# Designing an antibody against an ATP synthase delta/epsilon subunit

The target is the ATP synthase F1 complex delta/epsilon subunit N-terminal domain-containing protein from unclassified Candidatus Bipolaricaulota.

Target sequence: MDVRLIAADREVFSGEAKALYARGVEGWFGILPGHAPAAFALEDAPLRVVTDSGERTFQVKAGVVHVRRDGVVILADEVSQGA

Starting antibody Fv, numbered sequentially along each chain: VH: QVQLQESGGGLVQPRGSLKLSCAASGFTFSNYFMNWVRQAPGKGLEWVARINSKSNNYATYYADSVRDRFTISRDDSQSMLYLQMNNLKTEDTGIYYCVRDRLKLPSDYWGQGTTLTVSS VL: DIQLTQSPSSLAVSAGEKVTMNCKSSQNLLDDDLEITYLAWYRQKPGQSPKLLIYWASLRHSGVPDRFTGSGSGTDFTLTISSVQAEDLAVYYCKQSLSLWTFGGGTKLEIK

Structure prediction before any mutation:
């Protein structure tokens, strides 16, 4: 699935992913290819993007995940690469 | 915590000039688009101008009602937003808000406002 | 430019009642690239700056109580307050950000 991560003024990440893991208001959740369209508000917590080449972790503030049929868009105030 | 504080409002005669300032703190100012929004007494909200971030070439945009009279600018080293207002009209009277913006998300922080009165 | 028309211009209700207000856009507010609808709702209490309530037509901003619900798509949008409280006395504005911002004229909510 295509994943795009957009901060307040720039696109931080764009690429294919096997899975996305994030913390929402109701706890940790995951998005896999074929997930139904939805939108999730995120807690200030690590966002994990699993790709064929490995896992990328981003620290996200004030984020929202928007799941579409053909991919996932994550929008946030601030994004940094984290531990 | 994010803070936006406007200043520089006051009483000005028609065709006069005034410069508004907005001091920003609690966030990386250079990463955000910034806007001015005004509100005439007892009226609704009206967008005035936008200036984009450095990574978006500091592009500027103006409402038709203020084009060629107002100039939006910023100083990222001091975390300051400005609005130079020239050839002022009575219709420019109102509260002016400094508003933080984001590329695809709505604005979430507004200053307290500063009041401009344009009167003879 | 995109015009937003809010209705009603004002209304008065008793505490605990349900309130519905509308915002109509002259153009579809959907971003085809991101599939996001760029409509937001703001509450402005007397003497205060506007505060964000709802974005993307239906998502609550952080800290906004569950009684606030945004709905609608395309050009027709609704803000619903399920059980009005005294602190909800305010003017409510819709805003579009598909292009350069425009605001609706506002809906004034009074509590009897």
């Amino acid at each position: 699935m295509d994943v795009r991560l957009i901060a307040a003024d720039r696109e931080v990440f764009s690429g294919e992913a096997k899975a996305l893991y994030a913390r929402g208001v109701e706890g940790w959740f995951g998005i896999l290819p074929g997930h139904a369209p939805a939108a999730f508000a995120l807690e200030d917590a690590p966002l994990r993007v699993v790709t064929d080449s490995g896992e990328r972790t981003f620290q996200v503030k004030a984020g929202v995940v928007h799941v579409r049929r053909d991919g996932v868009v994550i929008l946030a105030d601030e994004v940094s690469q984290g531990a | 915590q994010v803070q936006l504080q406007e200043s520089g409002g006051g009483l000005v005669q028609p065709r006069g000039s005034l410069k508004l300032s907005c001091a920003a703190s609690g966030f990386t100012f250079s990463n955000y688009f910034m806007n001015w929004v005004r509100q005439a007494p007892g009226k609704g909200l009206e967008w005035v101008a936008r200036i984009n971030s450095k990574s978006n070439n500091y592009a500027t945009y103006y409402a038709d009602s203020v084009r060629d009279r107002f100039t939006i600018s910023r100083d990222d080293s001091q975390s300051m937003l400005y609005l130079q207002m020239n050839n002022l009209k009575t219709e420019d009277t109102g509260i002016y808000y400094c508003v933080r913006d984001r590329l695809k998300l709505p604005s979430d922080y507004w200053g307290q406002g500063t009041t401009l009165t344009v009167s003879s | 430019d995109i015009q937003l028309t809010q209705s009603p211009s004002s209304l008065a209700v008793s505490a605990g009642e349900k309130v519905t207000m509308n915002c109509k856009s002259s153009q579809n507010l959907l971003d085809d690239d991101l599939e996001i609808t760029y409509l937001a709702w703001y509450r402005q209490k007397p003497g205060q700056s506007p505060k964000l309530l709802i974005y993307w037509a239906s998502l609550r901003h952080s800290g906004v109580p569950d009684r606030f619900t945004g709905s609608g798509s395309g050009t027709d949008f609704t803000l619903t307050i399920s059980s009005v409280q005294a602190e909800d006395l305010a003017v409510y504005y819709c805003k579009q950000s598909l292009s350069l911002w425009t605001f609706g004229g506002g809906t004034k909510l009074e509590i009897k």

All structures and outcomes here are computed predictions, not measurements, and real binding may differ.

## CDR-H3 and the light-chain loops

Problem 1. Heavy-chain R102 packs against target A8 and forms a salt bridge with D77, while light-chain L59 rests on target A39. Do R102G and L59N give better predicted affinity than the parent sequence, here the starting antibody?

Solution. No, about equal affinity, so the parent stays. G102 has no stable contact and N59 only grazes target A39. Heavy-chain L105 now packs against target D77, which may partly compensate.

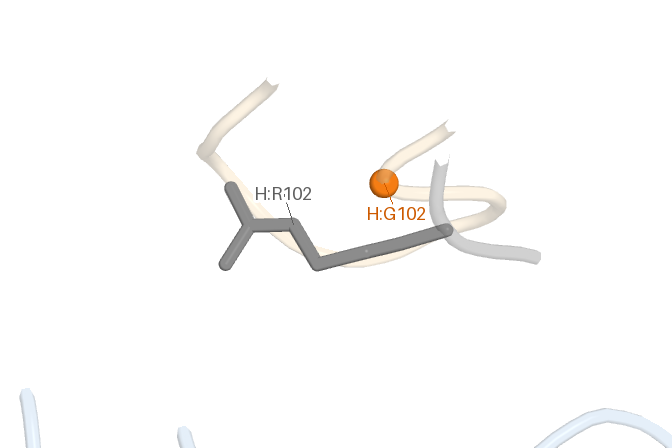
Heavy-chain R102G, with the old binder overlaid on the new pose and no target residue near enough to draw (in close-ups, old side chains are gray, new ones orange and target residues blue). Only one of the repeated predictions is pictured each time, with dashes for its possible hydrogen bonds; only those that persist from model to model count as bonds in the text.

Problem 2. From the same contacts, is predicted binding lower or higher after heavy-chain R102G with light-chain L59M?

Solution. Neither; essentially the same, and the parent is kept. M59 preserves the packing on target A39, and heavy-chain Y32 gains a hydrogen bond to the backbone of target D77. Since asparagine and methionine fare alike, the A39 contact seems minor.

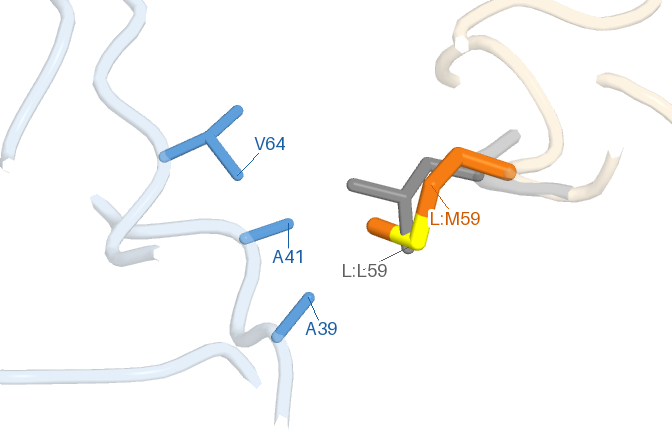
Light-chain L59M with target A39, A41 and V64.

Problem 3. Light-chain L34 packs against target I6 and V73, and light-chain L59 against target A39. Is the prediction a gain, a loss or no change from L34V with L59K?

Solution. A large loss, with no reliable pose. Valine may be too short for this hydrophobic patch, or lysine may sit poorly beside target A39; the pair cannot be separated.

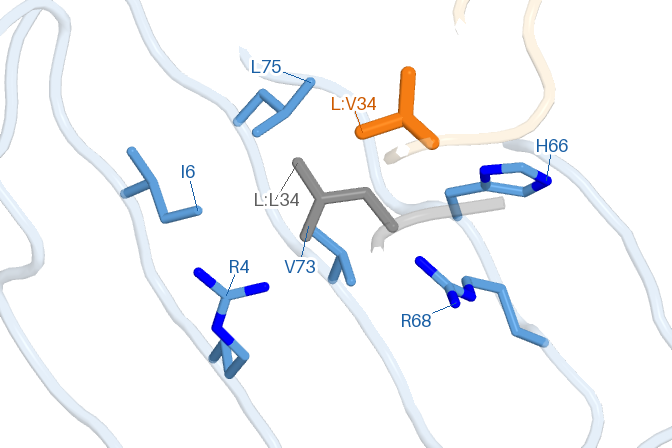
Light-chain L34V with target R4, I6, H66, R68, V73 and L75.

Problem 4. Heavy-chain D108 lies near the similarly charged target D77. Light-chain D33 forms a salt bridge with target R4 and a backbone hydrogen bond to R68. Are D108G and D33P predicted to raise affinity?

Solution. No, they sharply reduce it, and the model cannot place the antibody confidently. Any relief from charge repulsion may be outweighed by losing the salt bridge or by reshaping the loops with glycine and proline.

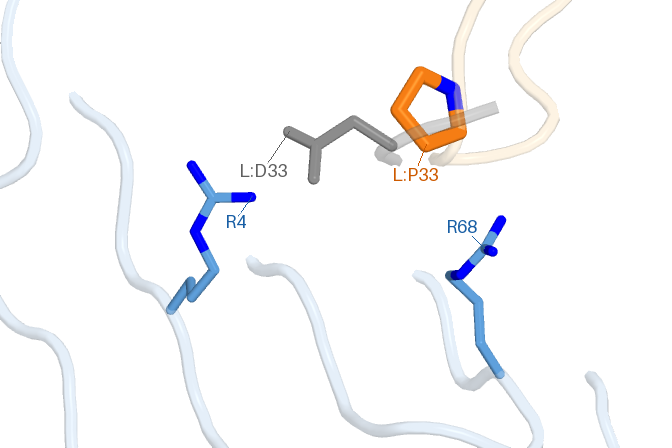
Light-chain D33P with target R4 and R68.

Problem 5. Heavy-chain K104 packs against target L75. Light-chain E35 makes a backbone hydrogen bond to target H66, lies against R68 and sits near the acidic D70. Do K104L and E35W give better predicted affinity than the parent sequence?

Solution. No, far poorer affinity, with no dependable pose. Both replacements swap a charge for a hydrophobic group, and tryptophan may be too bulky for this polar edge.

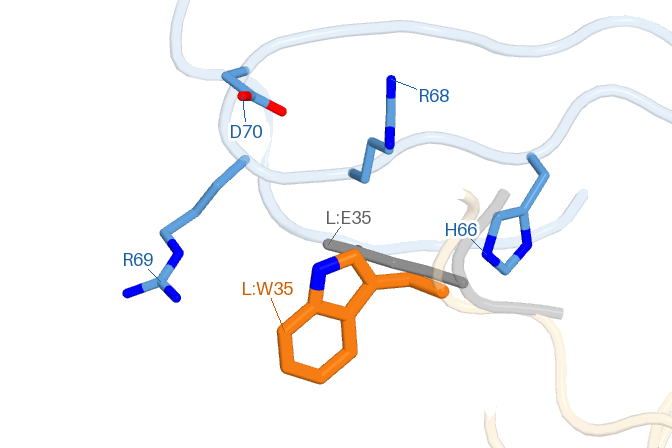
Light-chain E35W with target H66, R68, R69 and D70.

Problem 6. Heavy-chain R102 contacts target A8 and D77, and light-chain L34 contacts target I6 and V73. Is modelled binding lower or higher after R102H with L34V?

Solution. Lower, and the pose is uncertain. L34V now appears in two losses, while glycine was tolerated at heavy-chain 102. That casts suspicion on valine without clearing histidine.

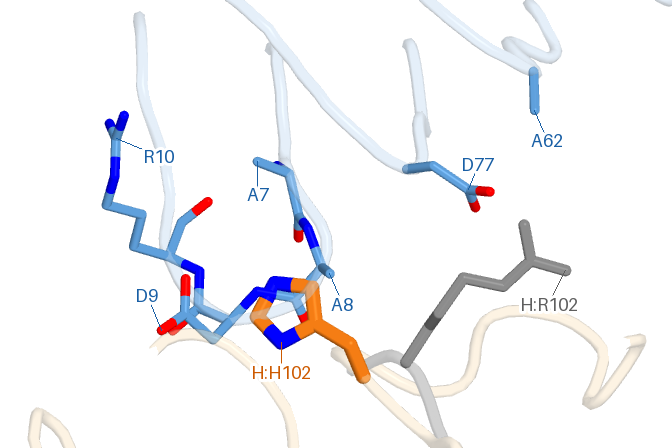
Heavy-chain R102H overlaid on the parent's pose, with target A7, A8, D9, R10, A62 and D77.

## The heavy-chain loops and the target's strand face

Problem 7. Heavy-chain F27 only brushes target E78, while heavy-chain R102 contacts target A8 and D77. Should we expect a gain, a loss or no change in affinity from F27Y with R102S?

Solution. No change, so the starting sequence remains the parent. Neither new residue keeps a stable contact, but heavy-chain Y32 again hydrogen bonds to the backbone of target D77. This parent apparently tolerates a small residue at 102.

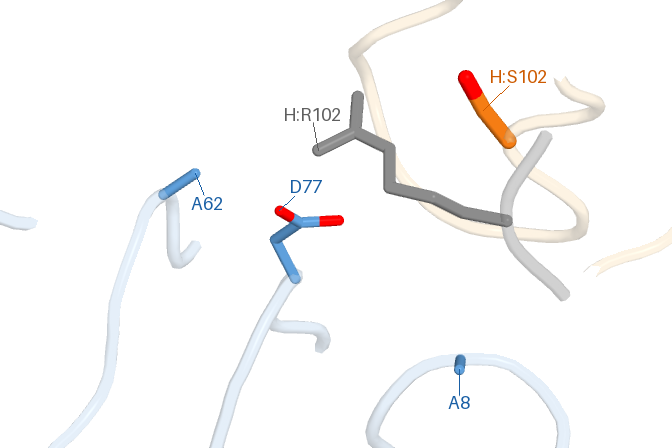
Heavy-chain R102S with target A8, A62 and D77.

Problem 8. Heavy-chain N56 hydrogen bonds to the backbone of target D9, and light-chain L34 packs against target I6 and V73. Are N56K and L34I predicted to raise affinity?

Solution. Yes, affinity improves, and this becomes the parent sequence. K56 only skims target D9. I34 keeps the contact with target V73, while heavy-chain L103 takes up packing on target I6. Isoleucine retains the bulk that valine lacks, and lysine may favor the acidic surroundings, but neither is tested alone.

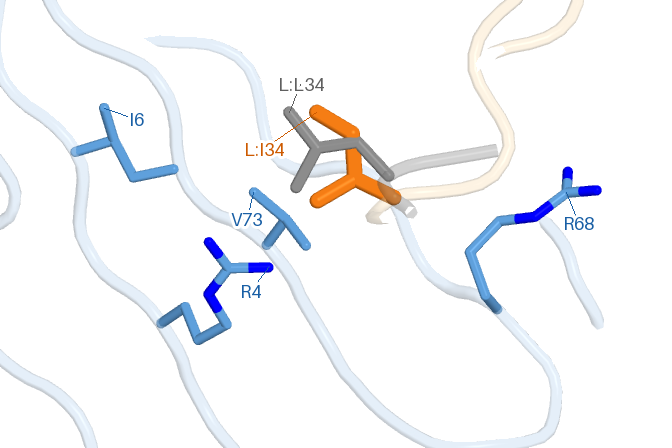
Light-chain L34I with target R4, I6, R68 and V73.

Problem 9. Heavy-chain F27 now has no stable contact, and heavy-chain K104 packs against target L75. Do F27H and K104W give better predicted affinity than the parent sequence?

Solution. No, far poorer affinity. H27 stays clear, and W104 covers target I6 and L75. However, heavy-chain L103 loses target I6, and heavy-chain F33 and S53 stop packing on target D9. The large ring may displace its neighbors, so a new hydrophobic contact can carry a cost.

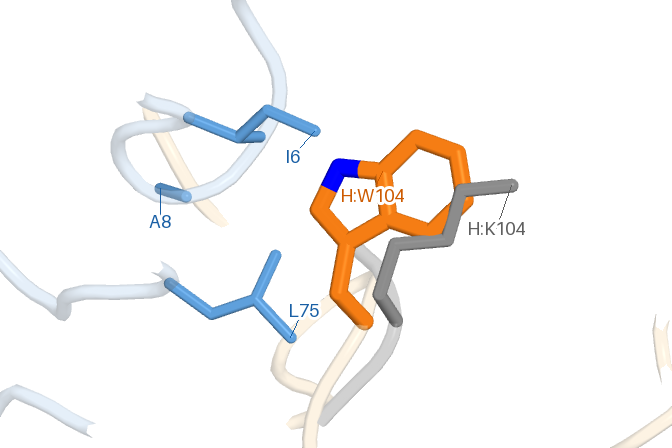
Heavy-chain K104W with target I6, A8 and L75.

Problem 10. Heavy-chain T28 grazes target E78, and light-chain W56 lies across target V64, H66 and L75. Is predicted binding lower or higher after T28L with W56I?

Solution. Lower. L28 has no stable contact, and I56 only brushes target A39 and V64. The pose shifts, and heavy-chain L103 loses its backbone hydrogen bond with target A8. Isoleucine probably cannot cover the surface that the flat tryptophan ring spans.

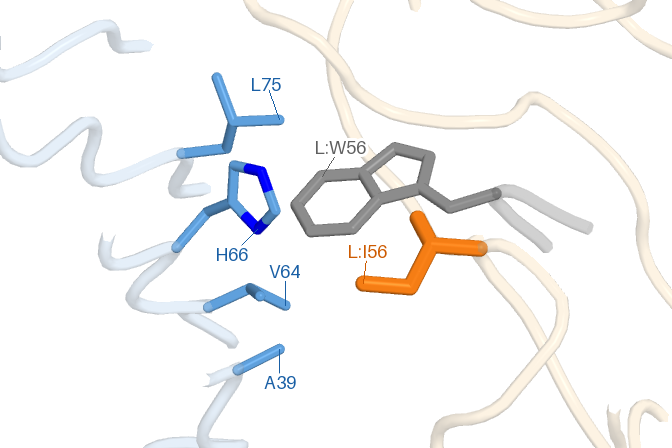
Light-chain W56I with target A39, V64, H66 and L75.

Problem 11. Heavy-chain S53 packs against and hydrogen bonds to target D9, and light-chain D33 pairs with target R4. Is the prediction a gain, a loss or no change from S53Y with D33Q?

Solution. A large loss. The antibody docks differently, with Y53 on target A62 and Q33 against target I6, making a backbone hydrogen bond to R4. Tyrosine is probably too large for the serine's place, and neutral glutamine cannot form the salt bridge.

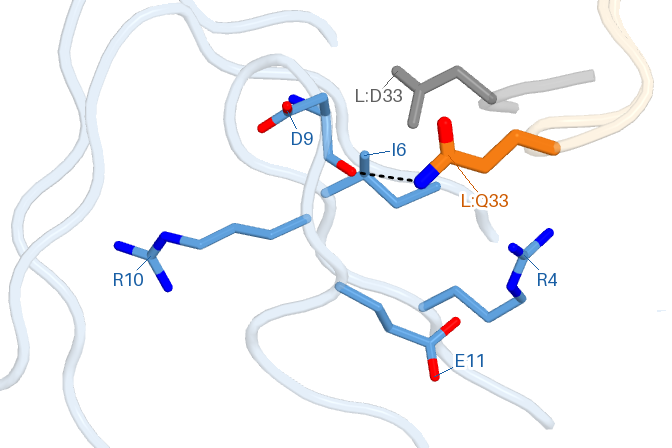
Light-chain D33Q, with the old binder overlaid on the new pose, near target R4, I6, D9, R10 and E11.

## Around target D9, D77 and E78

Problem 12. Heavy-chain S30 lightly touches target D9, while heavy-chain S55 hydrogen bonds to both its side chain and its backbone. Are S30M and S55T predicted to raise affinity?

Solution. Yes, affinity improves, and both are carried into the new parent sequence. M30 still only grazes target D9. T55 gives up the backbone bond but keeps the other and adds packing. Threonine's extra methyl group is a plausible cause, though M30 may contribute.

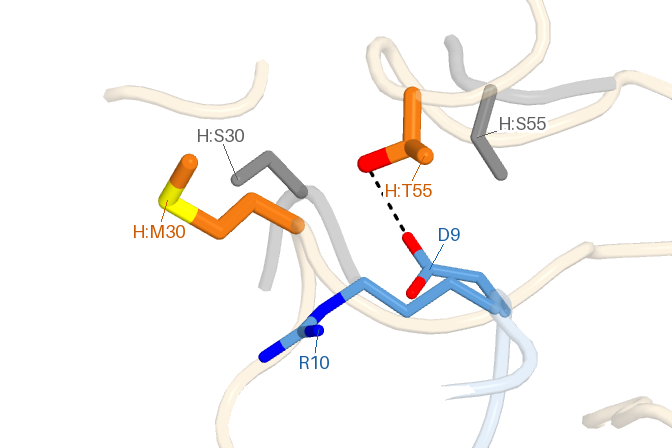
Heavy-chain S55T and S30M with target D9 and R10.

Problem 13. In this parent, heavy-chain T28 hydrogen bonds to target E78, and light-chain L59 brushes target H66. Do T28Y and L59N give better predicted affinity?

Solution. No, far poorer affinity. Y28 merely grazes target E78, N59 grazes target A39, and the pose slides, costing heavy-chain S53 and T55 their packing on target D9. L59N was tolerated in an earlier parent, so the bulky tyrosine is the likelier cause.

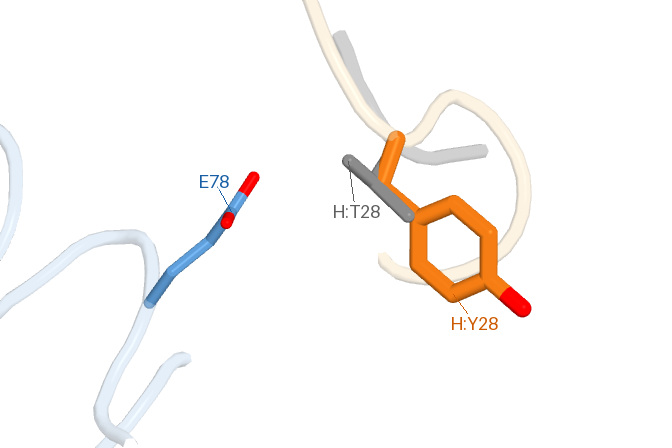
Heavy-chain T28Y with target E78.

Problem 14. Heavy-chain N31 skims target A8, D9 and E78, and light-chain W56 packs against target H66 and L75. Is modelled binding lower or higher after N31W with W56S?

Solution. Much lower, and no trustworthy pose emerges. Shrinking light-chain W56 again accompanies a loss, suggesting that its ring matters, although tryptophan at heavy-chain 31 could also crowd the interface.

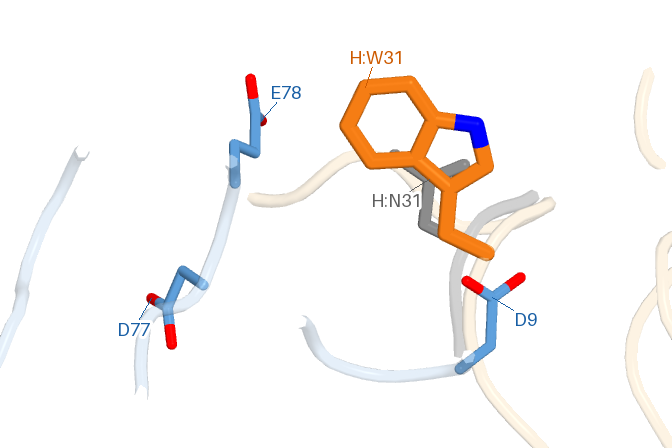
Heavy-chain N31W overlaid on the parent's pose, with target D9, D77 and E78.

Problem 15. Heavy-chain R102 now hydrogen bonds to the backbone of target I6, A7 and A76, besides contacting A8 and D77. Heavy-chain L103 packs against target I6, A8, D9 and R10 and shares a backbone hydrogen bond with A8. Should we expect a gain, a loss or no change in affinity from R102Y with L103F?

Solution. A large loss, with the pose left uncertain. Small residues were tolerated at 102 earlier, so the trouble may be two aromatic rings crowding this central spot, beyond any loss of arginine's bonds.

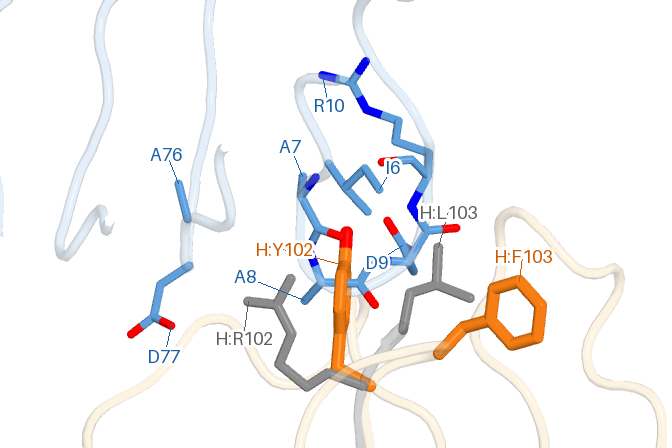
Heavy-chain R102Y and L103F overlaid on the parent's pose, with target I6 through R10, A76 and D77.

## The charged edges of the interface

Problem 16. Heavy-chain D101 has no stable target contact. Light-chain E35 makes a backbone hydrogen bond to target R68 and lies near D70. Are D101S and E35D predicted to raise affinity?

Solution. No, they greatly reduce it, and no reliable pose is found. The contacts do not explain so large a loss; either original residue might help shape its loop.

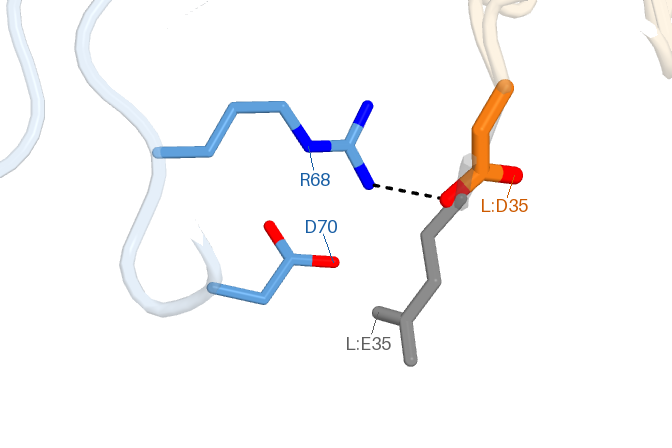
Light-chain E35D with target R68 and D70.

Problem 17. Heavy-chain S53 packs against and hydrogen bonds to target D9, and light-chain Y55 brushes target H66. Do S53D and Y55D give better predicted affinity than the parent sequence?

Solution. No, far poorer affinity, without a settled pose. D53 would face another carboxylate at target D9, making repulsion likely. Losing the framework tyrosine may also hurt.

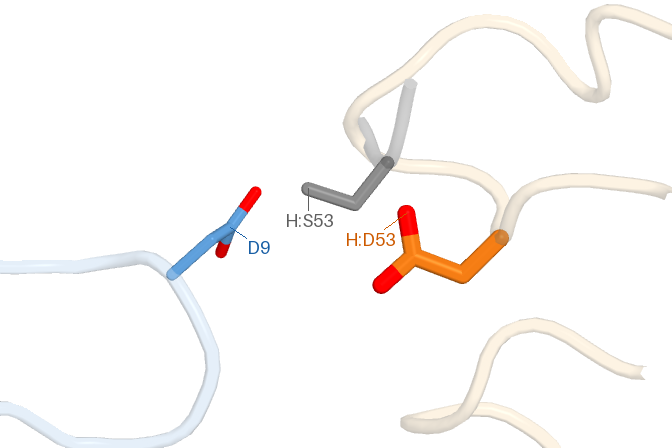
Heavy-chain S53D with target D9.

Problem 18. Heavy-chain T28 hydrogen bonds to target E78, and heavy-chain F33 packs against target D9. Is predicted binding lower or higher after T28V with F33S?

Solution. Much lower. Neither new residue holds a contact, the pose shifts, and heavy-chain S53 and T55 lose their packing on target D9. Valine lacks threonine's hydroxyl, and serine probably leaves a gap where the ring sat.

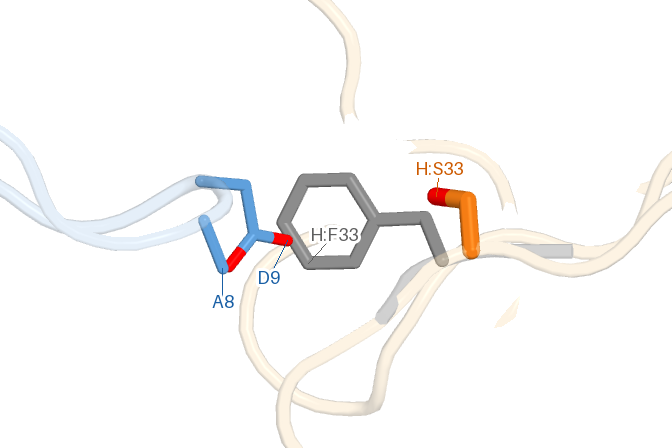
Heavy-chain F33S with target A8 and D9.

## The whole interface

The best design is the parent sequence from trial 12, carrying heavy-chain S30M, S55T and N56K and light-chain L34I. Its predicted binding is far better than the start's, and its modelled interface is moderately confident.

Final sequence: VH: QVQLQESGGGLVQPRGSLKLSCAASGFTFMNYFMNWVRQAPGKGLEWVARINSKTKNYATYYADSVRDRFTISRDDSQSMLYLQMNNLKTEDTGIYYCVRDRLKLPSDYWGQGTTLTVSS VL: DIQLTQSPSSLAVSAGEKVTMNCKSSQNLLDDDIEITYLAWYRQKPGQSPKLLIYWASLRHSGVPDRFTGSGSGTDFTLTISSVQAEDLAVYYCKQSLSLWTFGGGTKLEIK

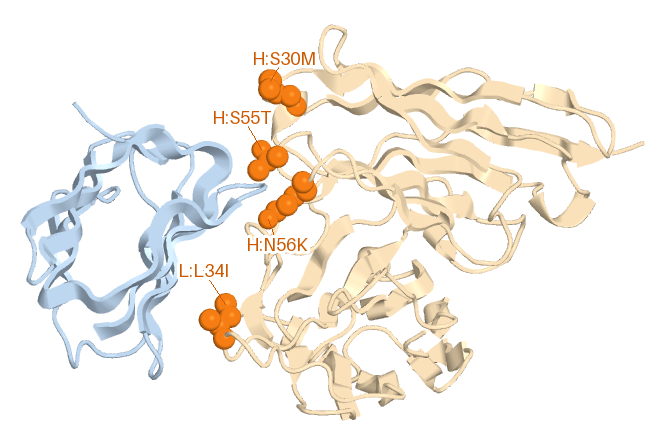
The final complex, with the target pale blue, the binder pale orange and side chains that differ from the start as orange spheres.

Every trial pairs two replacements, so preferences at single positions are inferences. Around target D9, the predictions favor small hydroxyl side chains at heavy-chain 53 and 55, with the ring of heavy-chain F33 alongside. Heavy-chain T28 offers another hydroxyl to target E78, and heavy-chain Y32 contacts target A8 and D77.

At the center, they favor leucine at heavy-chain 103 along target I6 to R10, and heavy-chain K104 and L105 against target L75. Heavy-chain R102 reaches target D77 and nearby backbone, although glycine and serine were tolerated in the starting antibody. On the light chain, they favor acidic D33 and aliphatic I34 by target R4, E35 beside target R68, and the broad W56 ring over target H66 and L75.

The predictions disfavor an acid facing target D9, aromatic bulk at heavy-chain 53 or 102 to 104, loss of the threonine at heavy-chain 28, removal of the light-chain D33 charge, and smaller side chains at light-chain 34 or 56.